# Exploring nanobody substitutions against a KH domain

The target was a K Homology (KH) domain-containing protein from Bacillota.

Target sequence: MEILDSMLSTIPASRGELSRYAPKILTMTINPDKIRDVIGPSGKQINKIIEDTGVKIDIEQDGTIFISSTEEDMNQKAKKKLLKIL

Starting nanobody, numbered sequentially along the chain: QVQLVESGGGSVQAGGSLRLSCAASGRTSSIFMMAWFRQAPGKERENVAVIVLAADTTYYAESVKGRFTISRDNAKNTVYLQMNSLKPEDTAVYYCAANLRFRSDKPREEAYAYWGQGTQVTVSS

This is the structural model for those sequences.
Amino acid sequence: MEILDSMLSTIPASRGELSRYAPKILTMTINPDKIRDVIGPSGKQINKIIEDTGVKIDIEQDGTIFISSTEEDMNQKAKKKLLKIL
Amino acid sequence: QVQLVESGGGSVQAGGSLRLSCAASGRTSSIFMMAWFRQAPGKERENVAVIVLAADTTYYAESVKGRFTISRDNAKNTVYLQMNSLKPEDTAVYYCAANLRFRSDKPREEAYAYWGQGTQVTVSS
Repeated sequence: MEILDSMLSTIPASRGELSRYAPKILTMTINPDKIRDVIGPSGKQINKIIEDTGVKIDIEQDGTIFISSTEEDMNQKAKKKLLKIL
Repeated sequence: QVQLVESGGGSVQAGGSLRLSCAASGRTSSIFMMAWFRQAPGKERENVAVIVLAADTTYYAESVKGRFTISRDNAKNTVYLQMNSLKPEDTAVYYCAANLRFRSDKPREEAYAYWGQGTQVTVSS
């Protein structure tokens, strides 16, 4: 399921269970002009990173990205995948 | 914070067109994405269209694809919903919504922190 497609559909709140753990948060900053590349067409780029790593990703308009999960090595893996896009 | 005000709703015959506007004020430079939702009487609120401002990317519900267009005017901090080929089943209150960030763990309407008051669209046969 693509992240942006999920904005248009009914999704169970299953991710709420993961928020009960104390996640580790990694912050990175990108050029805001590159947000389009991170999301990719139909959100496919960012969806694949999330599927491969299991992390949560938040993105702000200024290019700040928050990567969080209970697994720091998955946070680092997601960061490396994001940097490869850039 | 962000305030959203919808306008442009009204009554129209089936096959007609309407253009909704959503004027944003407040911390508008921080808005990451905006969306249109609709709620018909007795139905759950559903996402109709989304625009991700930083990526200039749009998405549409299957039921409106090819008929509705979401667009923006950054100079006026305004997002539009052009609704063509309207059908009676498009009758609903239409809401504008916004959020300051993309959040991968929030479904549908929970992804949006800011909401307008809604504007009624009525499509008669």

All structures and outcomes described here came from computational prediction rather than from experiment.

## CDR3 and the target's strand

The first variant carried L100D, replacing a CDR3 leucine that only grazed target I59, E60 and Q61. Computationally, it bound comparably to its parent, the starting design, which was kept. D100 made no lasting contact, and the pose shifted, shedding contacts with target I35, G43 and F66. The leucine apparently contributed little directly.

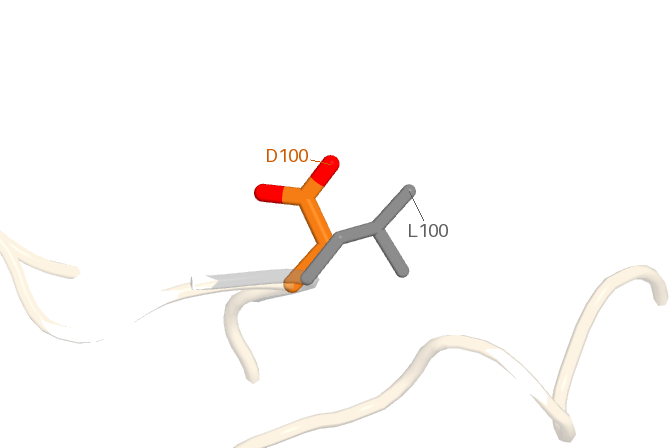
L100D, with no target residue near enough to draw; close-ups show old side chains in gray, new ones in orange and target residues in blue. The close-ups each come from a single predicted structure, whose polar contacts are dashed; the text goes by what most predictions agree on, which may be fewer bonds.

In F102K+R108N, the outgoing F102 had rested against target I46 and I59 and formed a backbone hydrogen bond with I59, while R108 had no regular partner. The variant behaved as a severely compromised binder in the prediction, with no reliable pose. Putting a charge against isoleucines was a plausible cause, although the substitutions were not separated.

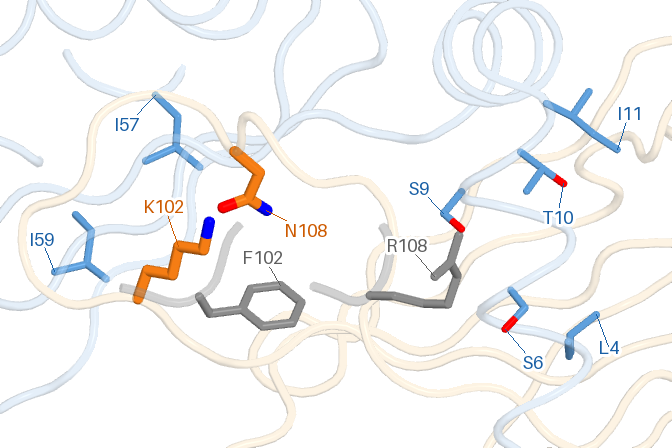
F102K+R108N, shown with target residues including L4, I11, I57 and I59.

## The CDR2 and CDR3 contacts

A54I+T57V+F102Y changed A54, which lay against target I35, T57, which had no steady contact, and F102 again. Relative to the parent, it strengthened the predicted association and became the new parent.

Binder I54 kept the I35 contact and added a backbone hydrogen bond to target R36, V57 reached target S42, and Y102 preserved the phenylalanine's interactions. The pose shifted, letting binder S29, S30 and I31 form backbone hydrogen bonds with target Q61, while F32 left target I35 and A55 left target R36. Extra nonpolar surface in CDR2 and the new CDR1 bonds may both have helped, but no single substitution could be credited.

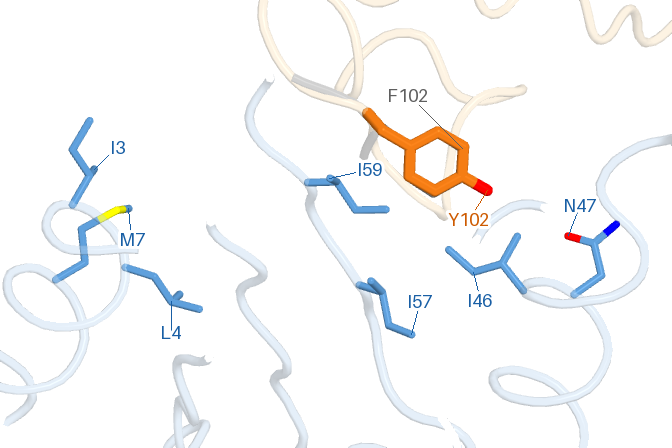
F102Y, shown with target residues including I46, N47, I57 and I59.

## CDR1 and the central CDR3 residues

I31S+Y102D replaced I31, whose backbone bonded to target Q61, and Y102, which sat on target I46 and I59. Computationally, this variant bound very unfavorably compared with the parent, and no dependable complex emerged. Serine could in principle keep a backbone bond, so suspicion fell more on aspartate, which is costly to bury among hydrocarbons.

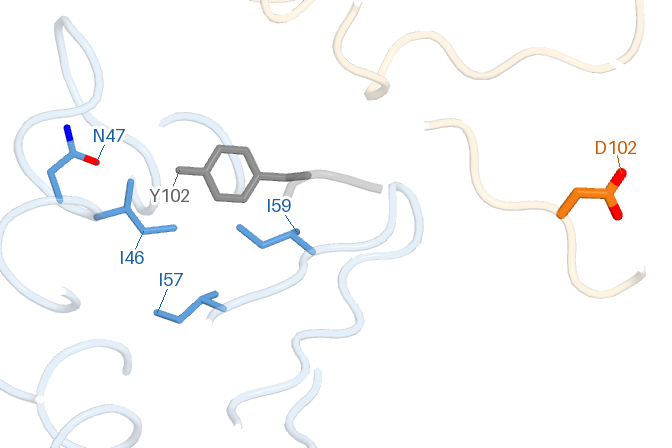
Y102D, overlaid on the parent's pose, with target I46, N47, I57 and I59.

S29T+F32Y altered only CDR1, where S29 made a backbone hydrogen bond to target Q61 and F32 leaned on target I59, E60 and Q61. The variant was predicted to be a much poorer binder and could not be placed with confidence. A hydroxyl on the ring or a branch at position 29 might have crowded the loop, but there were no trustworthy contacts to decide between them.

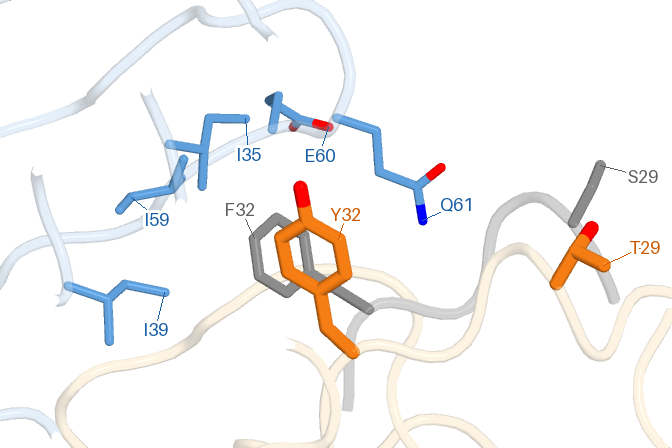
S29T+F32Y, with target I35, I39, I59, E60 and Q61.

S30I+I31V+Y102N changed residues whose backbones bonded to target Q61, along with the tyrosine on target I46 and I59. It sharply weakened the modelled association, leaving the binding mode unresolved. Asparagine is uncharged but small and polar, and probably covered the isoleucines poorly. The CDR1 substitutions could also have contributed.

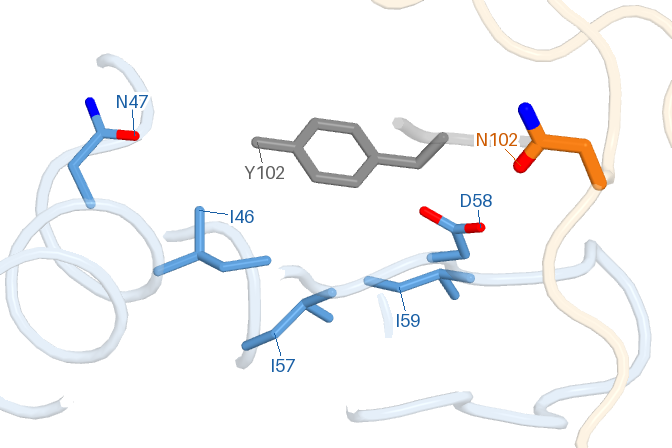
Y102N, overlaid on the parent's pose, with target I46, N47, I57, D58 and I59.

F32H+V57Y+S104R touched every CDR. F32 had contacted target I59, E60 and Q61, and V57 target S42. S104 had nestled against target I50 and I57, hydrogen bonding to the I57 backbone through both its main chain and its hydroxyl. Predicted binding was far less favorable than the parent's, with no credible pose. Arginine may have been too long for the serine's niche, though the polar histidine and bulky tyrosine were also suspects.

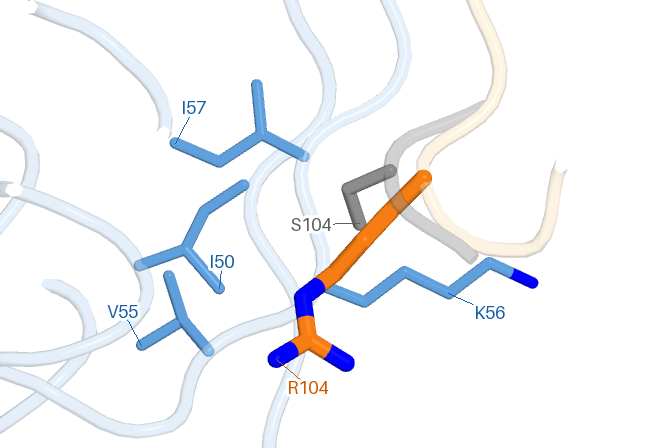
S104R, with target I50, V55, K56 and I57.

Y102H+R103Y+S104F rewrote the stretch running along the target's strand. Besides the residues anchored at target I59 and I57, it replaced R103, which formed a salt bridge with target D58 but lay near the like-charged target K56. The variant behaved as a badly impaired binder in the model, and its placement was uncertain. Losing the bridge and the serine hydroxyl while making position 102 more polar probably disrupted too much at once.

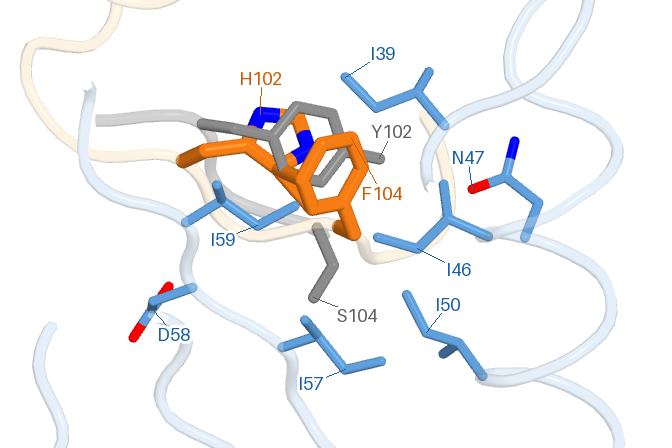
Y102H+S104F, with target residues including I46, I50, I57 and I59.

F32W enlarged the ring that lay on target I59, E60 and Q61. Relative to the parent, it weakened the predicted association. W32 kept those contacts and reached target I35, and the L100 backbone bonded to target Q61. However, S29 and I31 lost their bonds to Q61, I54 left target I35, and binder D105 approached the like-charged target D58. The larger ring seemed to gain its contact at the expense of its neighbors.

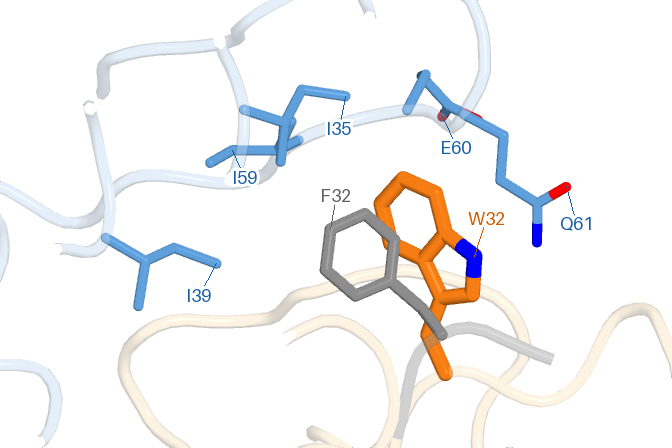
F32W, with target I35, I39, I59, E60 and Q61.

## The CDR3 flank and the target's helical face

E109P replaced a CDR3 glutamate that had no consistent contact with the target. Computationally, the variant bound far more favorably than the parent and took its place. P109 did not engage the target either, so contacts did not explain the gain. Proline restricts the backbone and may have steadied the loop in a suitable shape, or removing the negative charge may have helped.

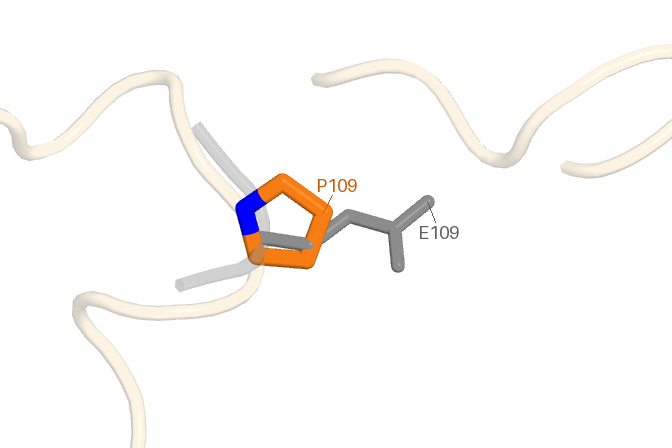
E109P, with no target residue near enough to draw.

S30R+A55V changed S30, bonded through its backbone to target Q61, and A55, which now touched target I39. The variant was predicted to be about equivalent to the parent and was not adopted. R30 kept the bond, as a main-chain interaction allows, and V55 contacted both R36 and I39 of the target. The added contact brought no evident net benefit.

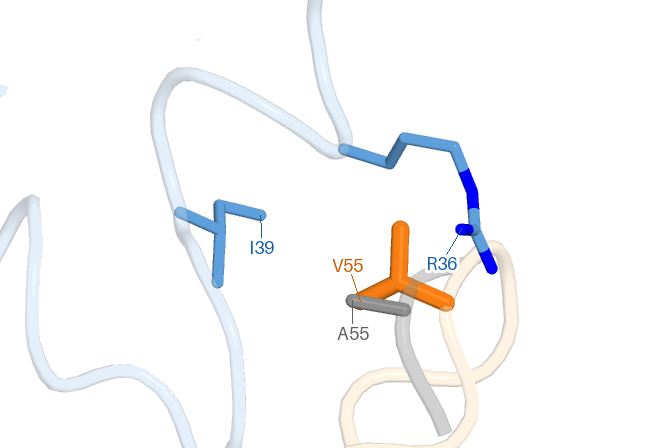
A55V, with target R36 and I39.

A55I+Y102I placed isoleucine at the alanine beside target I39 and at the tyrosine on target I46 and I59. It greatly weakened the computed association, and no convincing pose was found. Hydrophobicity alone may not have sufficed at position 102, since a branched chain cannot reproduce a flat ring, but crowding at position 55 was not excluded.

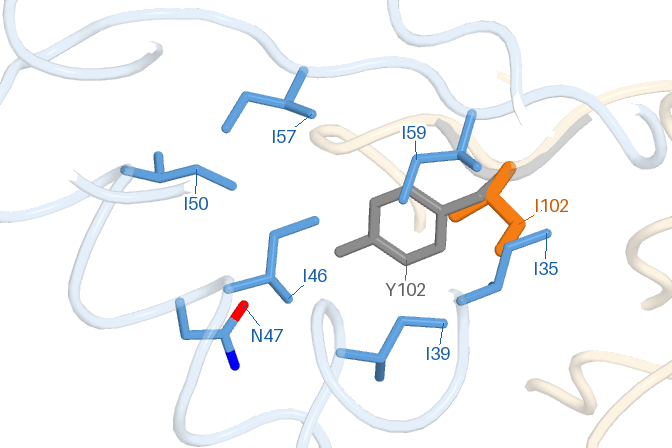
Y102I, with target residues including I39, I46, I50, I57 and I59.

V52A+L100T shortened residues at the margin of the interface, where V52 brushed target I39 and L100 brushed target Q61. The modelled binding was much less favorable than the parent's. Neither new residue held a contact, and I54 lost target I35, although Y102 gained target I39. These modest changes hardly explained so large a drop. Since L100D had been tolerated in the starting design, a loss of internal support from V52 was one possibility.

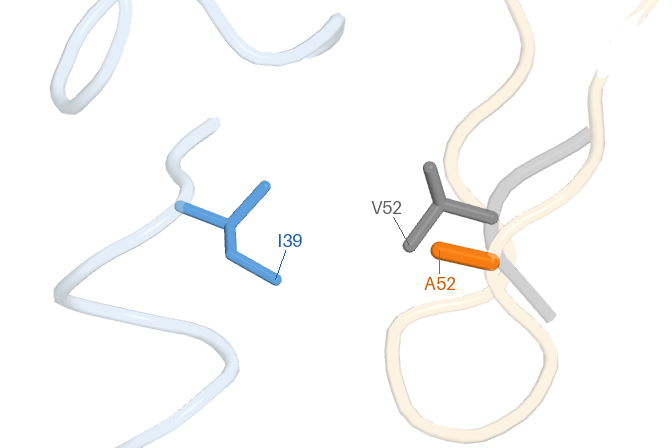
V52A, with target I39.

V52I+P107G changed the same valine near target I39, together with a CDR3 proline that had no steady target contact. It behaved as an improved binder in the prediction and became the parent. I52 still only skimmed I39, G107 made no regular contact, and binder D105 lost its salt bridge to target K56. The explanation presumably lay within the nanobody, in fuller packing beneath CDR2 or a more relaxed CDR3 turn.

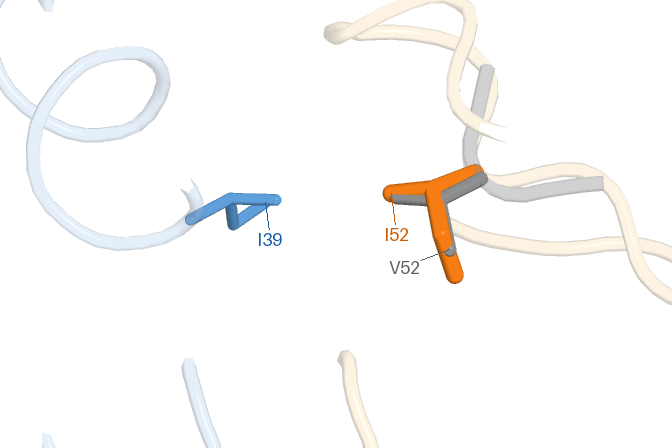
V52I, with target I39.

## The contacts around target I39, I57 and I59

V57I+S104G enlarged the binder valine that now lay across target I39, S42 and G43, and trimmed the serine held against target I50 and I57. Relative to the parent, it markedly weakened the predicted association. G104 retained the main-chain bond to target I57 but lost the packing and the hydroxyl's bond. The new isoleucine no longer touched target G43, A55 left target I39, and R103 neared target K56. Removal of the serine side chain was the likelier cause, though it was not isolated.

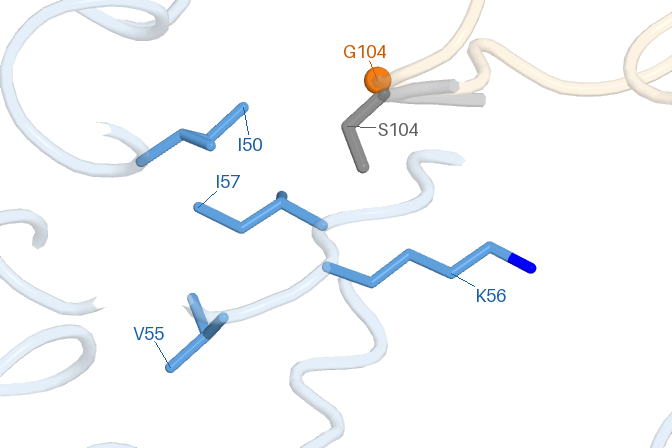
S104G, with target I50, V55, K56 and I57.

F32V+Y59M+S104T replaced F32, by now spanning target I35, I39, I59, E60 and Q61, and binder Y59, which lightly touched target S42, G43 and N47. It also changed the serine at target I50 and I57. Computationally, it bound unfavorably compared with the parent.

T104 preserved the hydrogen bonds and packed against target I50 and K56, while M59 only grazed target S42. V32 reached just target Q61, and S30 and I31 lost their bonds to that residue. The damage thus appeared to center on CDR1.

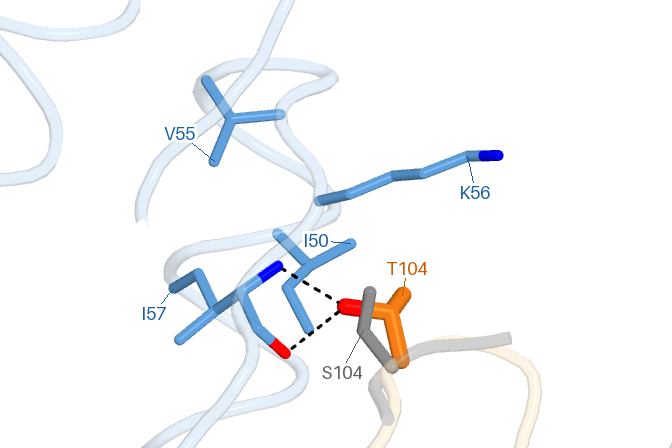
S104T, with target I50, V55, K56 and I57.

F32D+V57N+Y102K put charged or polar groups in place of the binder residues covering target I35, I39, I46 and I59. The variant was predicted to be a drastically compromised binder, without a well-defined pose. Each replacement would have to give up water to face a largely nonpolar surface, which probably accounted for the combined result.

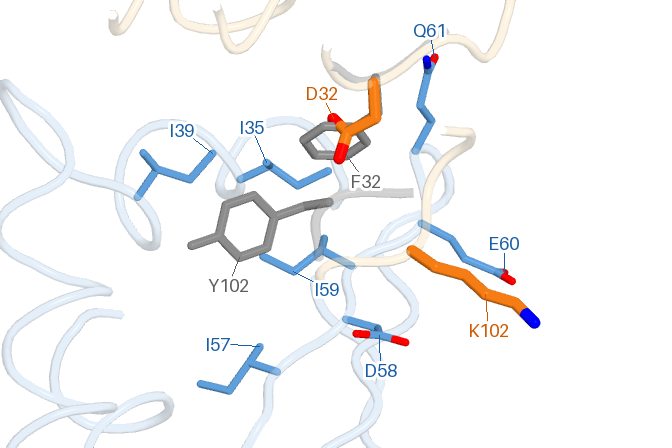
F32D+Y102K, overlaid on the parent's pose, with target residues including I35, I39, D58, I59 and E60.

F32V alone removed the ring stretching from target I35 and I39 to I59, E60 and Q61. It weakened the computed association. Again V32 touched only Q61, and the S30 and I31 bonds vanished, a loss that a new salt bridge between binder D56 and target R36 did not offset. F32V was therefore enough to cause a setback like that of F32V+Y59M+S104T. With tryptophan also disfavored, phenylalanine seemed the best size for supporting CDR1.

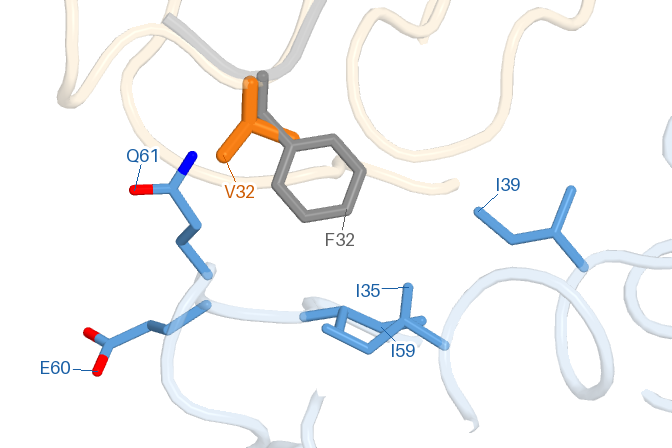
F32V, with target I35, I39, I59, E60 and Q61.

Y102W enlarged the ring resting on target I46 and I59. Its predicted binding compared very unfavorably with the parent's. W102 kept those contacts and the backbone bond to I59, and also reached target I50 and I57. The contacts alone did not explain the decline, but the larger ring may have strained the fit.

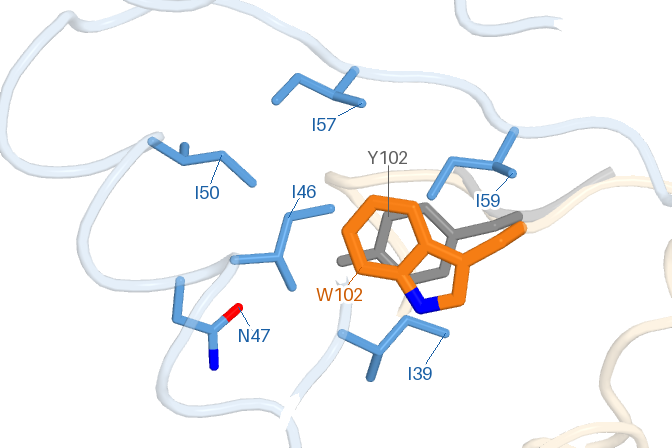
Y102W, with target I39, I46, N47, I50, I57 and I59.

## What the target wants from a binder

The best design combined V52I+A54I+T57V+F102Y+P107G+E109P. It had a confidently modelled interface and was predicted to bind far better than the starting nanobody.

Final sequence: QVQLVESGGGSVQAGGSLRLSCAASGRTSSIFMMAWFRQAPGKERENVAVIILIADVTYYAESVKGRFTISRDNAKNTVYLQMNSLKPEDTAVYYCAANLRYRSDKGRPEAYAYWGQGTQVTVSS

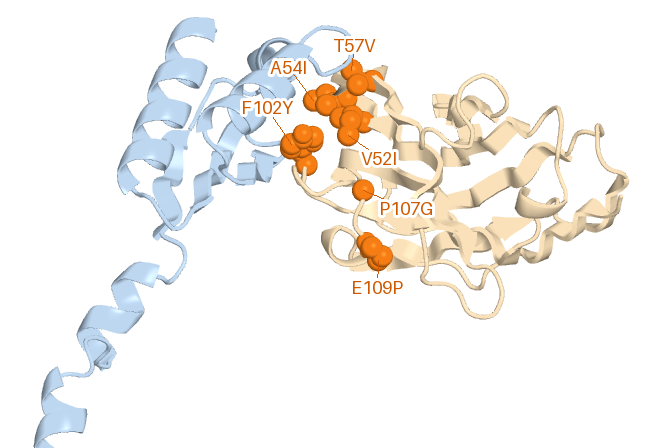
The final complex, with the target in pale blue, the binder in pale orange and side chains that differ from the start as orange spheres.

The predictions favored a CDR3 paired with the target's strand through the backbones of binder positions 102 and 104. Position 102 suited tyrosine or phenylalanine against target I46 and I59. Position 104 suited a small hydroxyl-bearing side chain, serine or possibly threonine, beside target I50 and I57. Binder R101 and R103 complemented target D58 and E60, although their contribution was never isolated.

In CDR1, the models favored phenylalanine at position 32, with the backbone of residues 29 to 31 bonded to target Q61. In CDR2, they favored aliphatic residues at positions 54, 55 and 57 along target I35, I39 and S42. Proline at 109 and the pairing of I52 with G107 helped with little or no target contact, perhaps by shaping the loops.

The predictions argued against tryptophan at either aromatic position and against valine at 32. Variants with charged or smaller polar residues at these positions, or with glycine or bulky residues at 104, also fared badly, though always alongside other substitutions. Overall, the models favored side chains that fitted the isoleucine-rich surface while preserving the backbone hydrogen bonds, and extra contacts alone did not ensure a gain.